# Antibody Fv designs against the Listeria grayi p60 NlpC/P60 domain

The target is the NlpC/P60 domain of probable endopeptidase p60 from Listeria grayi.

Target sequence: SASFSALYAEAKKHLGKPYTWGARGPSTFDCSGFTSYVFNQVGLSLSGNSATQYANSTKISESQAQPGDLVFFNYGSGIAHVGIYIGGGQMIDAQDNGVSIDNIHGNGWGQYLVGFGRV

Starting Fv, numbered sequentially along each chain: VH: QVQLVQSGAEVKKPGASVKVSCKASGYTFTDHPIHWVRQAPGQGLEWIGYIAPEFDYTYYNQKFKNRVTMTRDTSTSTAYMELSRLRSEDTAVYYCARLQIDPSTETGALDIWGQGTTLTVSS VL: DIQMTQSPSSLSASVGDRVTITCKASQSVIKHGYNLLNWYQQKPGKAPKLLIYAASNLQSGVPSRFSGSGSGTDFTLTISPVQAEDFATYYCQQNYLHPYTFGAGTKLELK

In silico complex, binder last:
């Protein structure tokens, strides 16, 4: 959609920027800081850490997920990671190697994958 | 004390459906995904998919897409797998297994398995 | 999909022997320095039992005669010394990429 195009264009500006725990951009990001920053830059409200973003989102199935939805990961002790779904089983997210495009079902991400949320 | 107990053996005709249950005890059911794995007679292990019970999130091996549905009932700590349009090739033992993510390595493994449910599909 | 190739498909050993079983993944299974490769033991008529996770970490309650090694694509399960109760089939499994896949198994028969 047009709103995803703007969201993704904003997200892509940050590809390769470093990951820093607790950072909320624009220079460095953590996972939820990245999603919040990108949404806010295009006029969409999103705040809180990854667990809060999950709790405040509308829960949706993977088959209903669309580009622009959030995708959530549980490392074993609750929601710990979030990215922006871009379709095709991929997300753009801030992770240990910086902001990157990642396969939600590969590179080990699938073992943590627990859901999607719509803001 | 942690255990997964599955429903009993099933005999079905081709074209029918089966629903296998997997009841968890001794741990917080919603903290761990439940995976389903099957094993045909004399064969190896084949991964079917999983459900994350807290989130009601499912992912299925594409081989079984459109024939498998995984659900859960958090009030009874029970996961279910339903397989439809059964064929003789679906004859197998079906296992549920808990995913445990080790906090120090952040790696997952299937650490607790149910006893298995034998499904026989024959005319 | 990641194919997991185990060898040998079967072997015989005596109590006291050192046994190695290999597992090759069709692509690397490393994430953040850990190999997403697990080993399971299955005795006839029983469910699989987790032995080793992340290629080399021994599951709680598993005897230290079991060990795992390897990195990337090539992995080895070692049993030393083999005991009578180790008669079983052993499976490797990757959890790096959906769908998760298992090797075809290695059957250890005691002489």
């Amino acid at each position: 959609s047009a709103s995803f195009s703007a969201l993704y264009a904003e997200a892509k500006k940050h590809l390769g920027k470093p990951y820093t725990w607790g950072a909320r951009g624009p220079s460095t990001f953590d996972c939820s800081g990245f999603t919040s920053y990108v949404f806010n830059q295009v006029g969409l409200s999103l705040s809180g850490n990854s667990a809060t973003q999950y709790a405040n989102s509308t829960k949706i199935s993977e088959s209903q997920a669309q580009p622009g939805d959030l995708v959530f990961f549980n490392y074993g002790s609750g929601i710990a990671h979030v990215g922006i779904y871009i379709g095709g089983g991929q997300m753009i997210d801030a992770q240990d190697n910086g902001v990157s495009i990642d396969n939600i079902h590969g590179n080990g991400w699938g073992q943590y994958l627990v859901g999607f949320g719509r803001v | 004390q942690v255990q997964l107990v599955q429903s009993g053996a099933e005999v079905k005709k081709p074209g029918a459906s089966v629903k296998v249950s997997c009841k968890a005890s001794g741990y917080t059911f919603t903290d761990h995904p439940i995976h389903w794995v099957r094993q045909a007679p004399g064969q190896g292990l084949e991964w079917i998919g999983y459900i994350a019970p807290e989130f009601d999130y499912t992912y299925y091996n594409q081989k079984f897409k459109n024939r498998v549905t995984m659900t859960r009932d958090t009030s009874t700590s029970t996961a279910y797998m339903e397989l439809s349009r059964l064929r003789s090739e679906d004859t197998a033992v079906y296992y549920c297994a808990r995913l445990q993510i080790d906090p120090s390595t952040e790696t997952g493994a299937l650490d607790i398995w149910g006893q298995g449910t034998t499904l026989t599909v024959s005319s | 999909d990641i194919q997991m190739t185990q060898s040998p498909s079967s072997l015989s050993a005596s109590v006291g022997d050192r046994v190695t079983i290999t597992c090759k993944a069709s692509q690397s299974v490393i994430k953040h320095g850990y190999n997403l490769l697990n080993w399971y033991q299955q005795k006839p008529g029983k469910a699989p039992k987790l032995l080793i996770y992340a290629a080399s970490n021994l599951q709680s309650g598993v005897p230290s005669r079991f060990s795992g090694s390897g990195s990337g694509t090539d992995f080895t399960l070692t049993i030393s010394p083999v005991q009578a109760e180790d008669f079983a089939t052993y499976y490797c499994q990757q959890n790096y990429l959906h769908p998760y896949t298992f090797g075809a198994g290695t059957k250890l028969e005691l002489k």

All structures and binding outcomes here are computed predictions, not measurements.

## Design 1: heavy-chain P to K at position 103

Heavy-chain P103, in CDR-H3, has no stable contact with the target. Per the model, replacing it with K probably does not alter affinity. The lysine hydrogen-bonds to target S77, perhaps gaining little over a bond to water. The starting Fv remains the current lead.

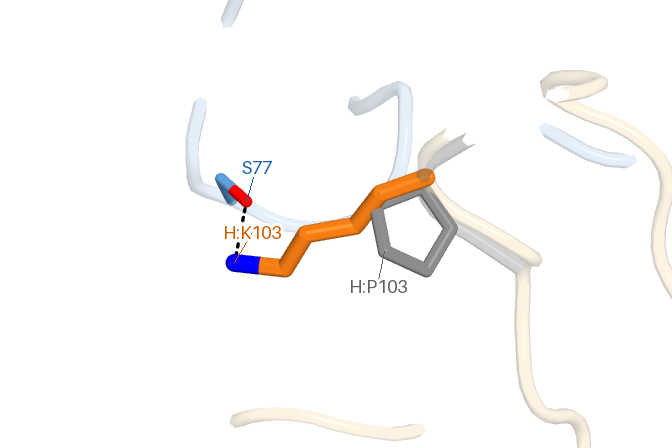
Heavy-chain P to K at position 103 beside target S77, with the old side chain gray, the new one orange and target residues blue. These views use one predicted model apiece and draw its polar contacts as dashes; the discussion ignores those that don't recur across predictions.

## Design 2: heavy-chain T to K at position 58

Heavy-chain T58, in CDR-H2, only grazes target E62. Following its replacement with K, the Fv is predicted to bind slightly less tightly than the current lead. The lysine forms no salt bridge with E62, and the contacts do not clearly explain the dip. T58 stays.

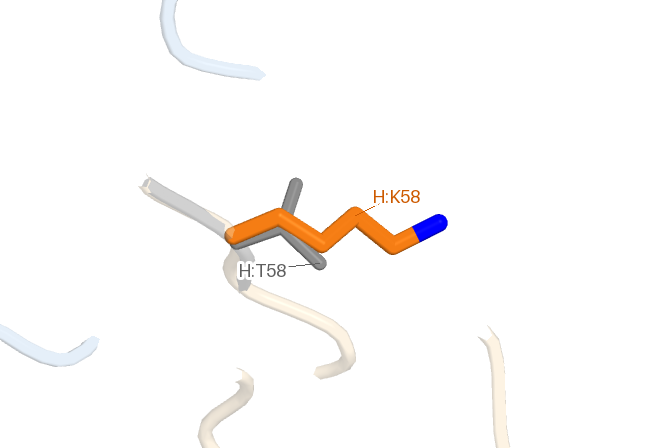
Heavy-chain T to K at position 58, with no target residue near enough to draw.

## Design 3: light-chain H to R at position 98

Light-chain H98, in CDR-L3, lies against target H105 and G110 and hydrogen-bonds to both. When introduced here, R greatly impairs predicted binding. The model cannot place this Fv reliably, so its contacts are unknown. A long, charged side chain plausibly misfits a site that holds a compact ring. H98 stays.

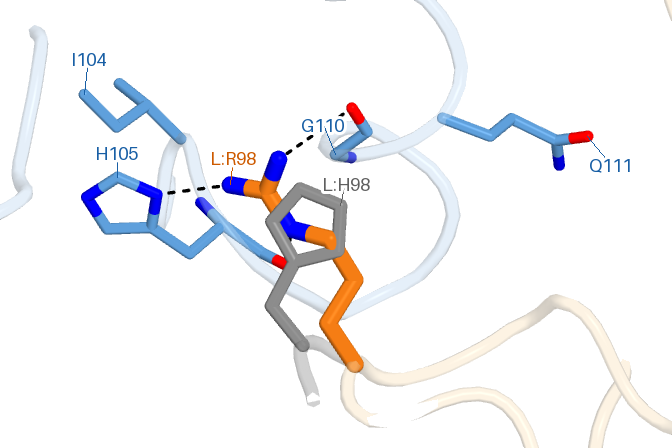
Light-chain H to R at position 98, with target H105, G110 and Q111.

## Design 4: heavy-chain A to N at position 52, light-chain L to E at position 97

Heavy-chain A52 rests against target V114, and light-chain L97 against target G106. Per the model, these replacements probably lower affinity sharply. N52 adds a hydrogen bond to the V114 backbone, E97 makes only marginal contact, and light-chain Y96 loses a bond to target N107. Asparagine may crowd a snug nonpolar spot, though this design cannot separate the replacements. The current lead stands.

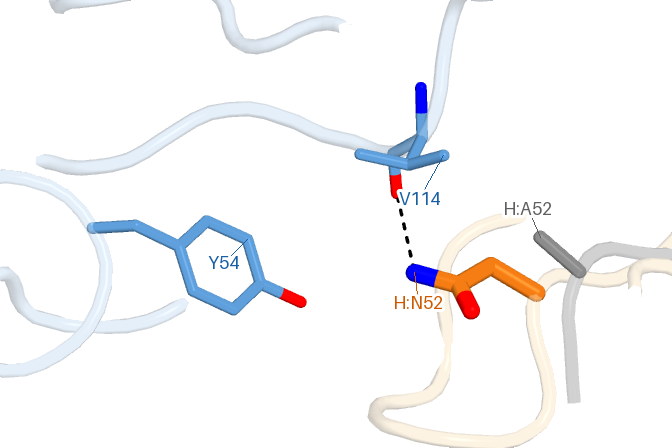
Heavy-chain A to N at position 52, with target Y54 and V114.

## Design 5: heavy-chain E to K at position 106

Heavy-chain E106 touches target Y75 and hydrogen-bonds through its backbone to target Y112. Following the charge reversal, the Fv is expected to bind about as tightly as the current lead. K106 keeps both contacts, suggesting that neither depends on charge. The current lead is unchanged.

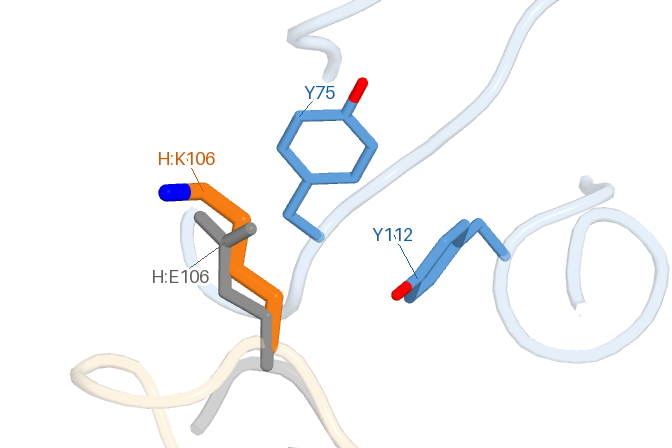
Heavy-chain E to K at position 106, with target Y75 and Y112.

## Design 6: heavy-chain I to Y at position 101, light-chain H to Y at position 32

Heavy-chain I101 nestles among target Y75, G76 and Y112, while light-chain H32 brushes target D96. When introduced together, the tyrosines severely impair modelled binding. No dependable complex emerges. An aromatic ring may be too bulky at position 101, but either replacement could contribute. Neither is kept.

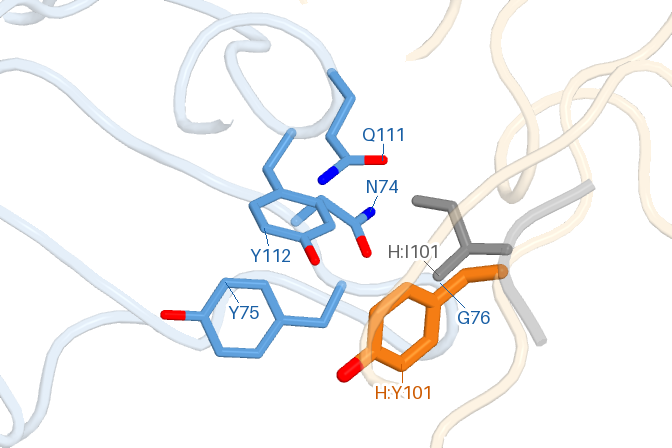
Heavy-chain I to Y at position 101, with target Y75, G76 and Y112.

## Design 7: light-chain K to W at position 31 and L to Q at position 97

Light-chain K31, in CDR-L1, contacts target N107 and G108 and hydrogen-bonds to the N107 backbone. Light-chain L97 meets target G106. Per the model, the pair probably lowers affinity. Q97 still touches G106, while W31 lies against target G108 and Y112 without the backbone bond. That loss may matter, as may reduced CDR-H2 packing. Both replacements are dropped.

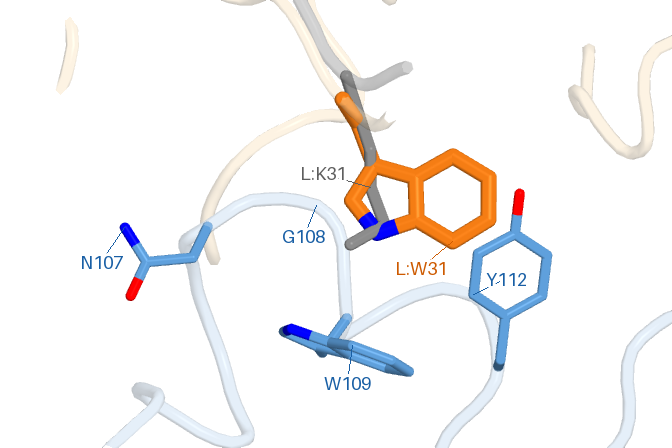
Light-chain K to W at position 31, with target N107, G108, W109 and Y112.

## Design 8: heavy-chain Y to F at position 50 and Y to M at position 57

Heavy-chain Y50 hydrogen-bonds to the backbone of target L113. Heavy-chain Y57 bonds to target E62 and covers target L113 through F116. Following both replacements, the Fv is predicted to bind less tightly. M57 preserves the packing, but F50 hardly reaches L113 and both hydrogen bonds disappear, so one or both hydroxyls probably matter. The tyrosines stay.

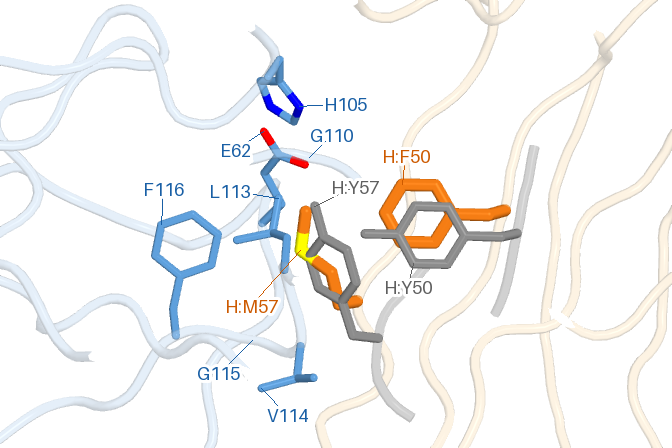
Heavy-chain Y to F at position 50 and Y to M at position 57, with target E62 and L113 through F116.

## Design 9: light-chain K to H at position 31

Light-chain K31 sits against target N107 and G108, bonded to the N107 backbone. When introduced here, H has essentially no effect on predicted binding. It retains those contacts and also touches target W109. The hydrogen bond may therefore matter more than a full positive charge. The current lead keeps K31.

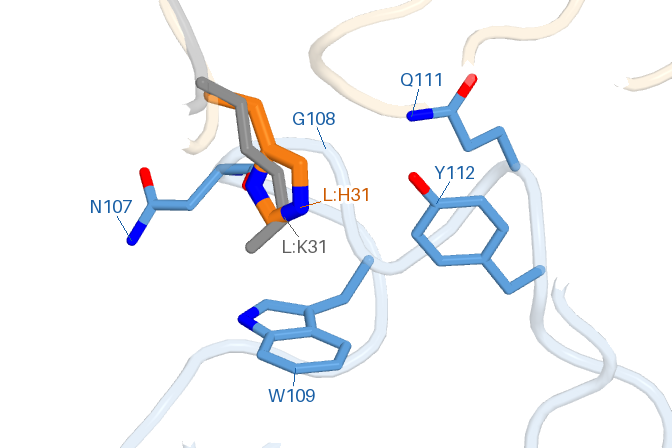
Light-chain K to H at position 31, with target N107, G108 and W109.

## Design 10: heavy-chain I to F at position 101

Heavy-chain I101 fits against target Y75, G76 and Y112. Per the model, replacing it with F probably lowers affinity greatly. The ring trades G76 for target Q111, and contacts in CDR-H2 and CDR-L1 drop away. Its bulk may shift the whole Fv, which would also fit design 6. I101 stays.

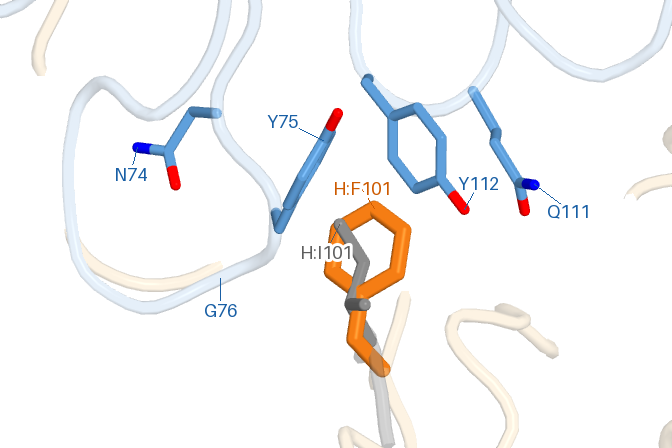
Heavy-chain I to F at position 101, with target Y75, G76, Q111 and Y112.

## Design 11: heavy-chain Y to E at position 57, light-chain N to S at position 95

Heavy-chain Y57 spans target L113 through F116 and bonds to target E62. Light-chain N95 hydrogen-bonds to target Q111. Following these replacements, the Fv is expected to bind far less tightly. Its placement is too uncertain to read contacts from. Glutamate may repel E62, and serine may fall short of Q111. Neither carries forward.

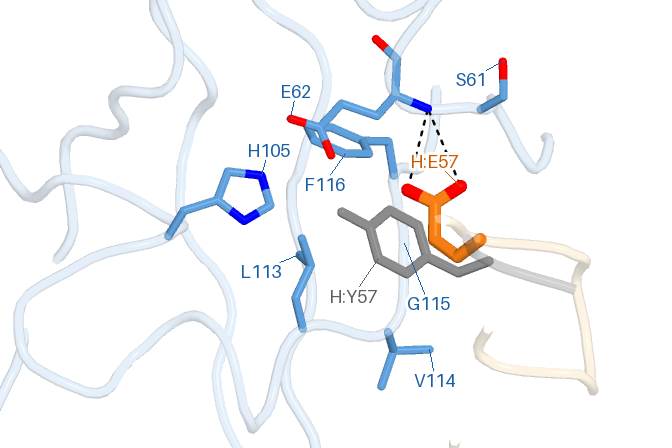
Heavy-chain Y to E at position 57, with target E62 and L113 through F116.

## Design 12: heavy-chain P to K at position 103 and E to K at position 106

Heavy-chain P103 makes no lasting contact, while heavy-chain E106 meets target Y75 and Y112. When introduced together, the lysines slightly improve predicted binding. K106 keeps the old contacts, K103 skims target S77, and light-chain N95 gains packing against target Q111. Each replacement is about neutral alone, so small effects may add up, though the contacts offer no clear cause. This becomes the current lead.

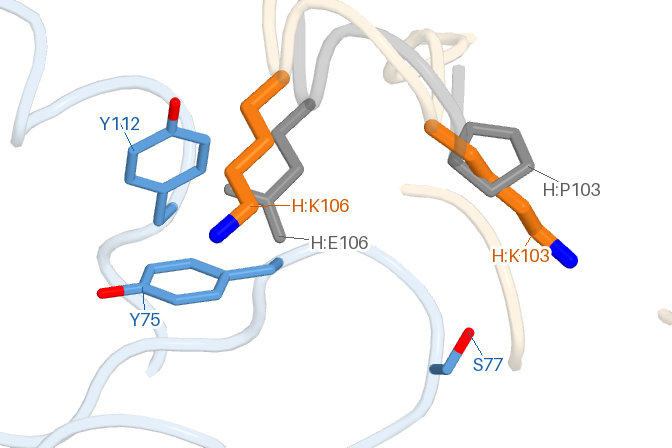
Heavy-chain P to K at position 103 and E to K at position 106, with target Y75, S77 and Y112.

## Design 13: heavy-chain F to Y at position 55, light-chain Y to F at position 100

Heavy-chain F55 presses against target Y54, I79 and V114. Light-chain Y100 hydrogen-bonds to the backbone of target Q111. Per the model, the pair probably boosts affinity. Y55 keeps its packing and adds a hydrogen bond to target N74, while F100 rests against Q111 without a bond. The added hydroxyl is a plausible cause, but neither replacement is tested alone. Both join the current lead.

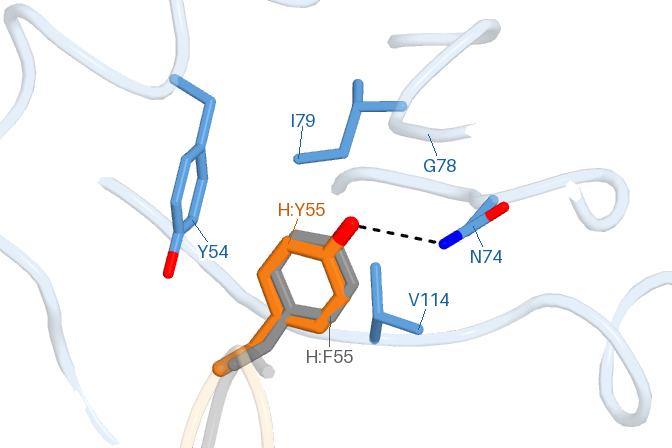
Heavy-chain F to Y at position 55, with target Y54, N74, I79 and V114.

## Design 14: light-chain L to E at position 97

Light-chain L97 leans on target G106. Following its replacement with E, the Fv is predicted to bind slightly more tightly. Glutamate only grazes target H105 and G106, so direct contacts do not explain the gain. The result points to heavy-chain N52 as the likelier problem in design 4, although the backgrounds differ. E97 joins the current lead.

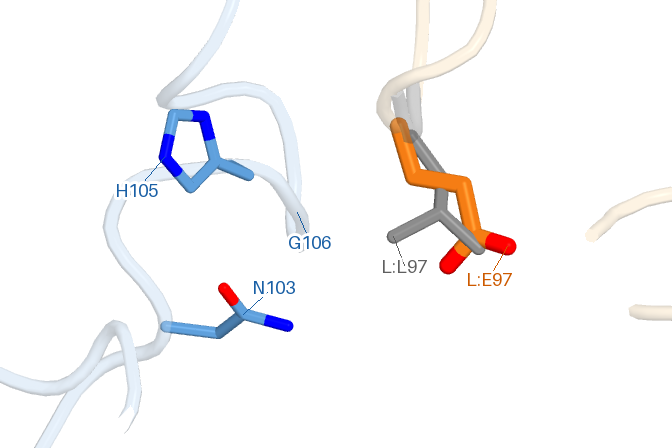
Light-chain L to E at position 97, with target N103, H105 and G106.

## Design 15: heavy-chain A to M at position 52 and G to N at position 108

Heavy-chain A52 touches target V114, and the backbone of heavy-chain G108 hydrogen-bonds to target Q111. When introduced together, these replacements strongly impair modelled binding. Both new residues still meet those partners, but heavy-chain I101 loses target G76 and heavy-chain K106 loses its bond to target Y112. Added bulk at either site may displace CDR-H3. The current lead stands.

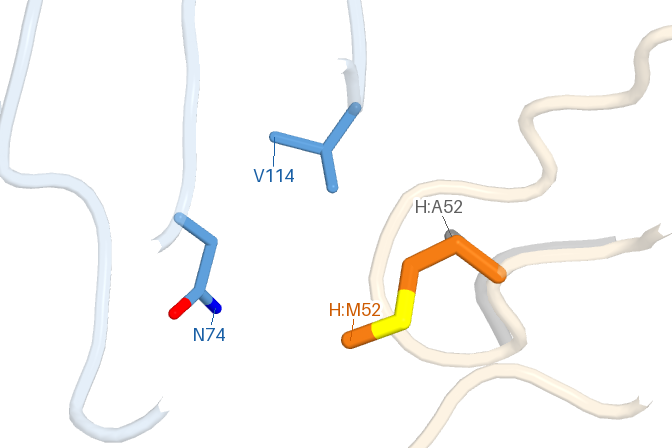
Heavy-chain A to M at position 52, with target N74 and V114.

## Design 16: heavy-chain Y to E at position 57 and I to Y at position 101

Heavy-chain Y57 engages target E62 and L113 through F116, and heavy-chain I101 contacts target Y75, G76 and Y112. Per the model, these replacements probably lower affinity steeply. E57 bonds to the E62 backbone but brings like charges together and sheds most of its packing. Y101 keeps its neighbours and bonds to the target Q111 backbone, yet heavy-chain Y55 loses target N74, I79 and V114. Repulsion and crowding may both contribute. Neither replacement is kept.

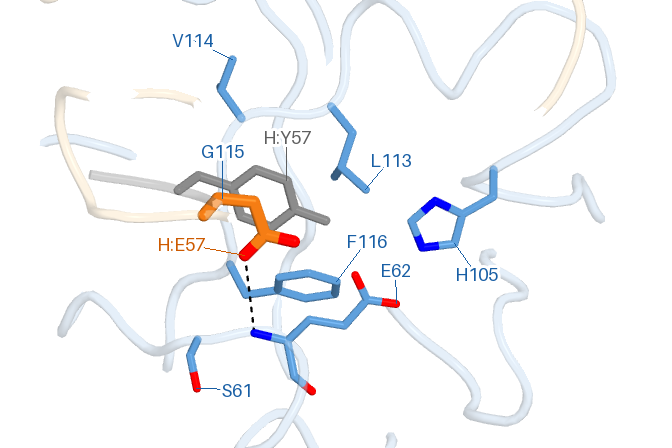
Heavy-chain Y to E at position 57, with target S61, E62 and L113 through F116.

## The resulting Fv

The best overall is design 14, predicted to bind far better than the start, with a confidently modelled interface. It carries heavy-chain Y55, K103 and K106 and light-chain E97 and F100.

Final sequence: VH: QVQLVQSGAEVKKPGASVKVSCKASGYTFTDHPIHWVRQAPGQGLEWIGYIAPEYDYTYYNQKFKNRVTMTRDTSTSTAYMELSRLRSEDTAVYYCARLQIDKSTKTGALDIWGQGTTLTVSS VL: DIQMTQSPSSLSASVGDRVTITCKASQSVIKHGYNLLNWYQQKPGKAPKLLIYAASNLQSGVPSRFSGSGSGTDFTLTISPVQAEDFATYYCQQNYEHPFTFGAGTKLELK

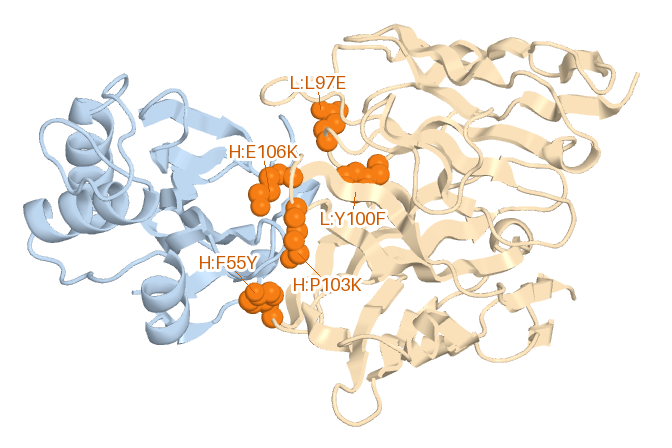
The whole final complex, with the target pale blue, the Fv pale orange and side chains that differ from the start as orange spheres.

## What this target wants from a binder

In CDR-H2, the predictions favor tyrosines at heavy-chain positions 50, 55 and 57, hydrogen-bonded to target L113, N74 and E62 respectively. The latter two rings and a small heavy-chain A52 pack around target V114. In CDR-H3, they favor aliphatic I101, probably glycine at 108 and, modestly, lysines at both 103 and 106.

The light chain holds the target stretch from H105 to Q111. There the predictions favor light-chain H98 and probably a hydrogen-bond donor at 31, alongside the polar contacts of N95 and Y96. Glutamate suits light-chain position 97, and phenylalanine is accommodated at 100 when paired with heavy-chain Y55.

The predictions disfavor aromatic rings at heavy-chain 101 and arginine at light-chain 98. On the evidence of paired replacements only, they also disfavor larger residues at heavy-chain 52, glutamate at heavy-chain 57, and losing the hydroxyls at heavy-chain 50 and 57.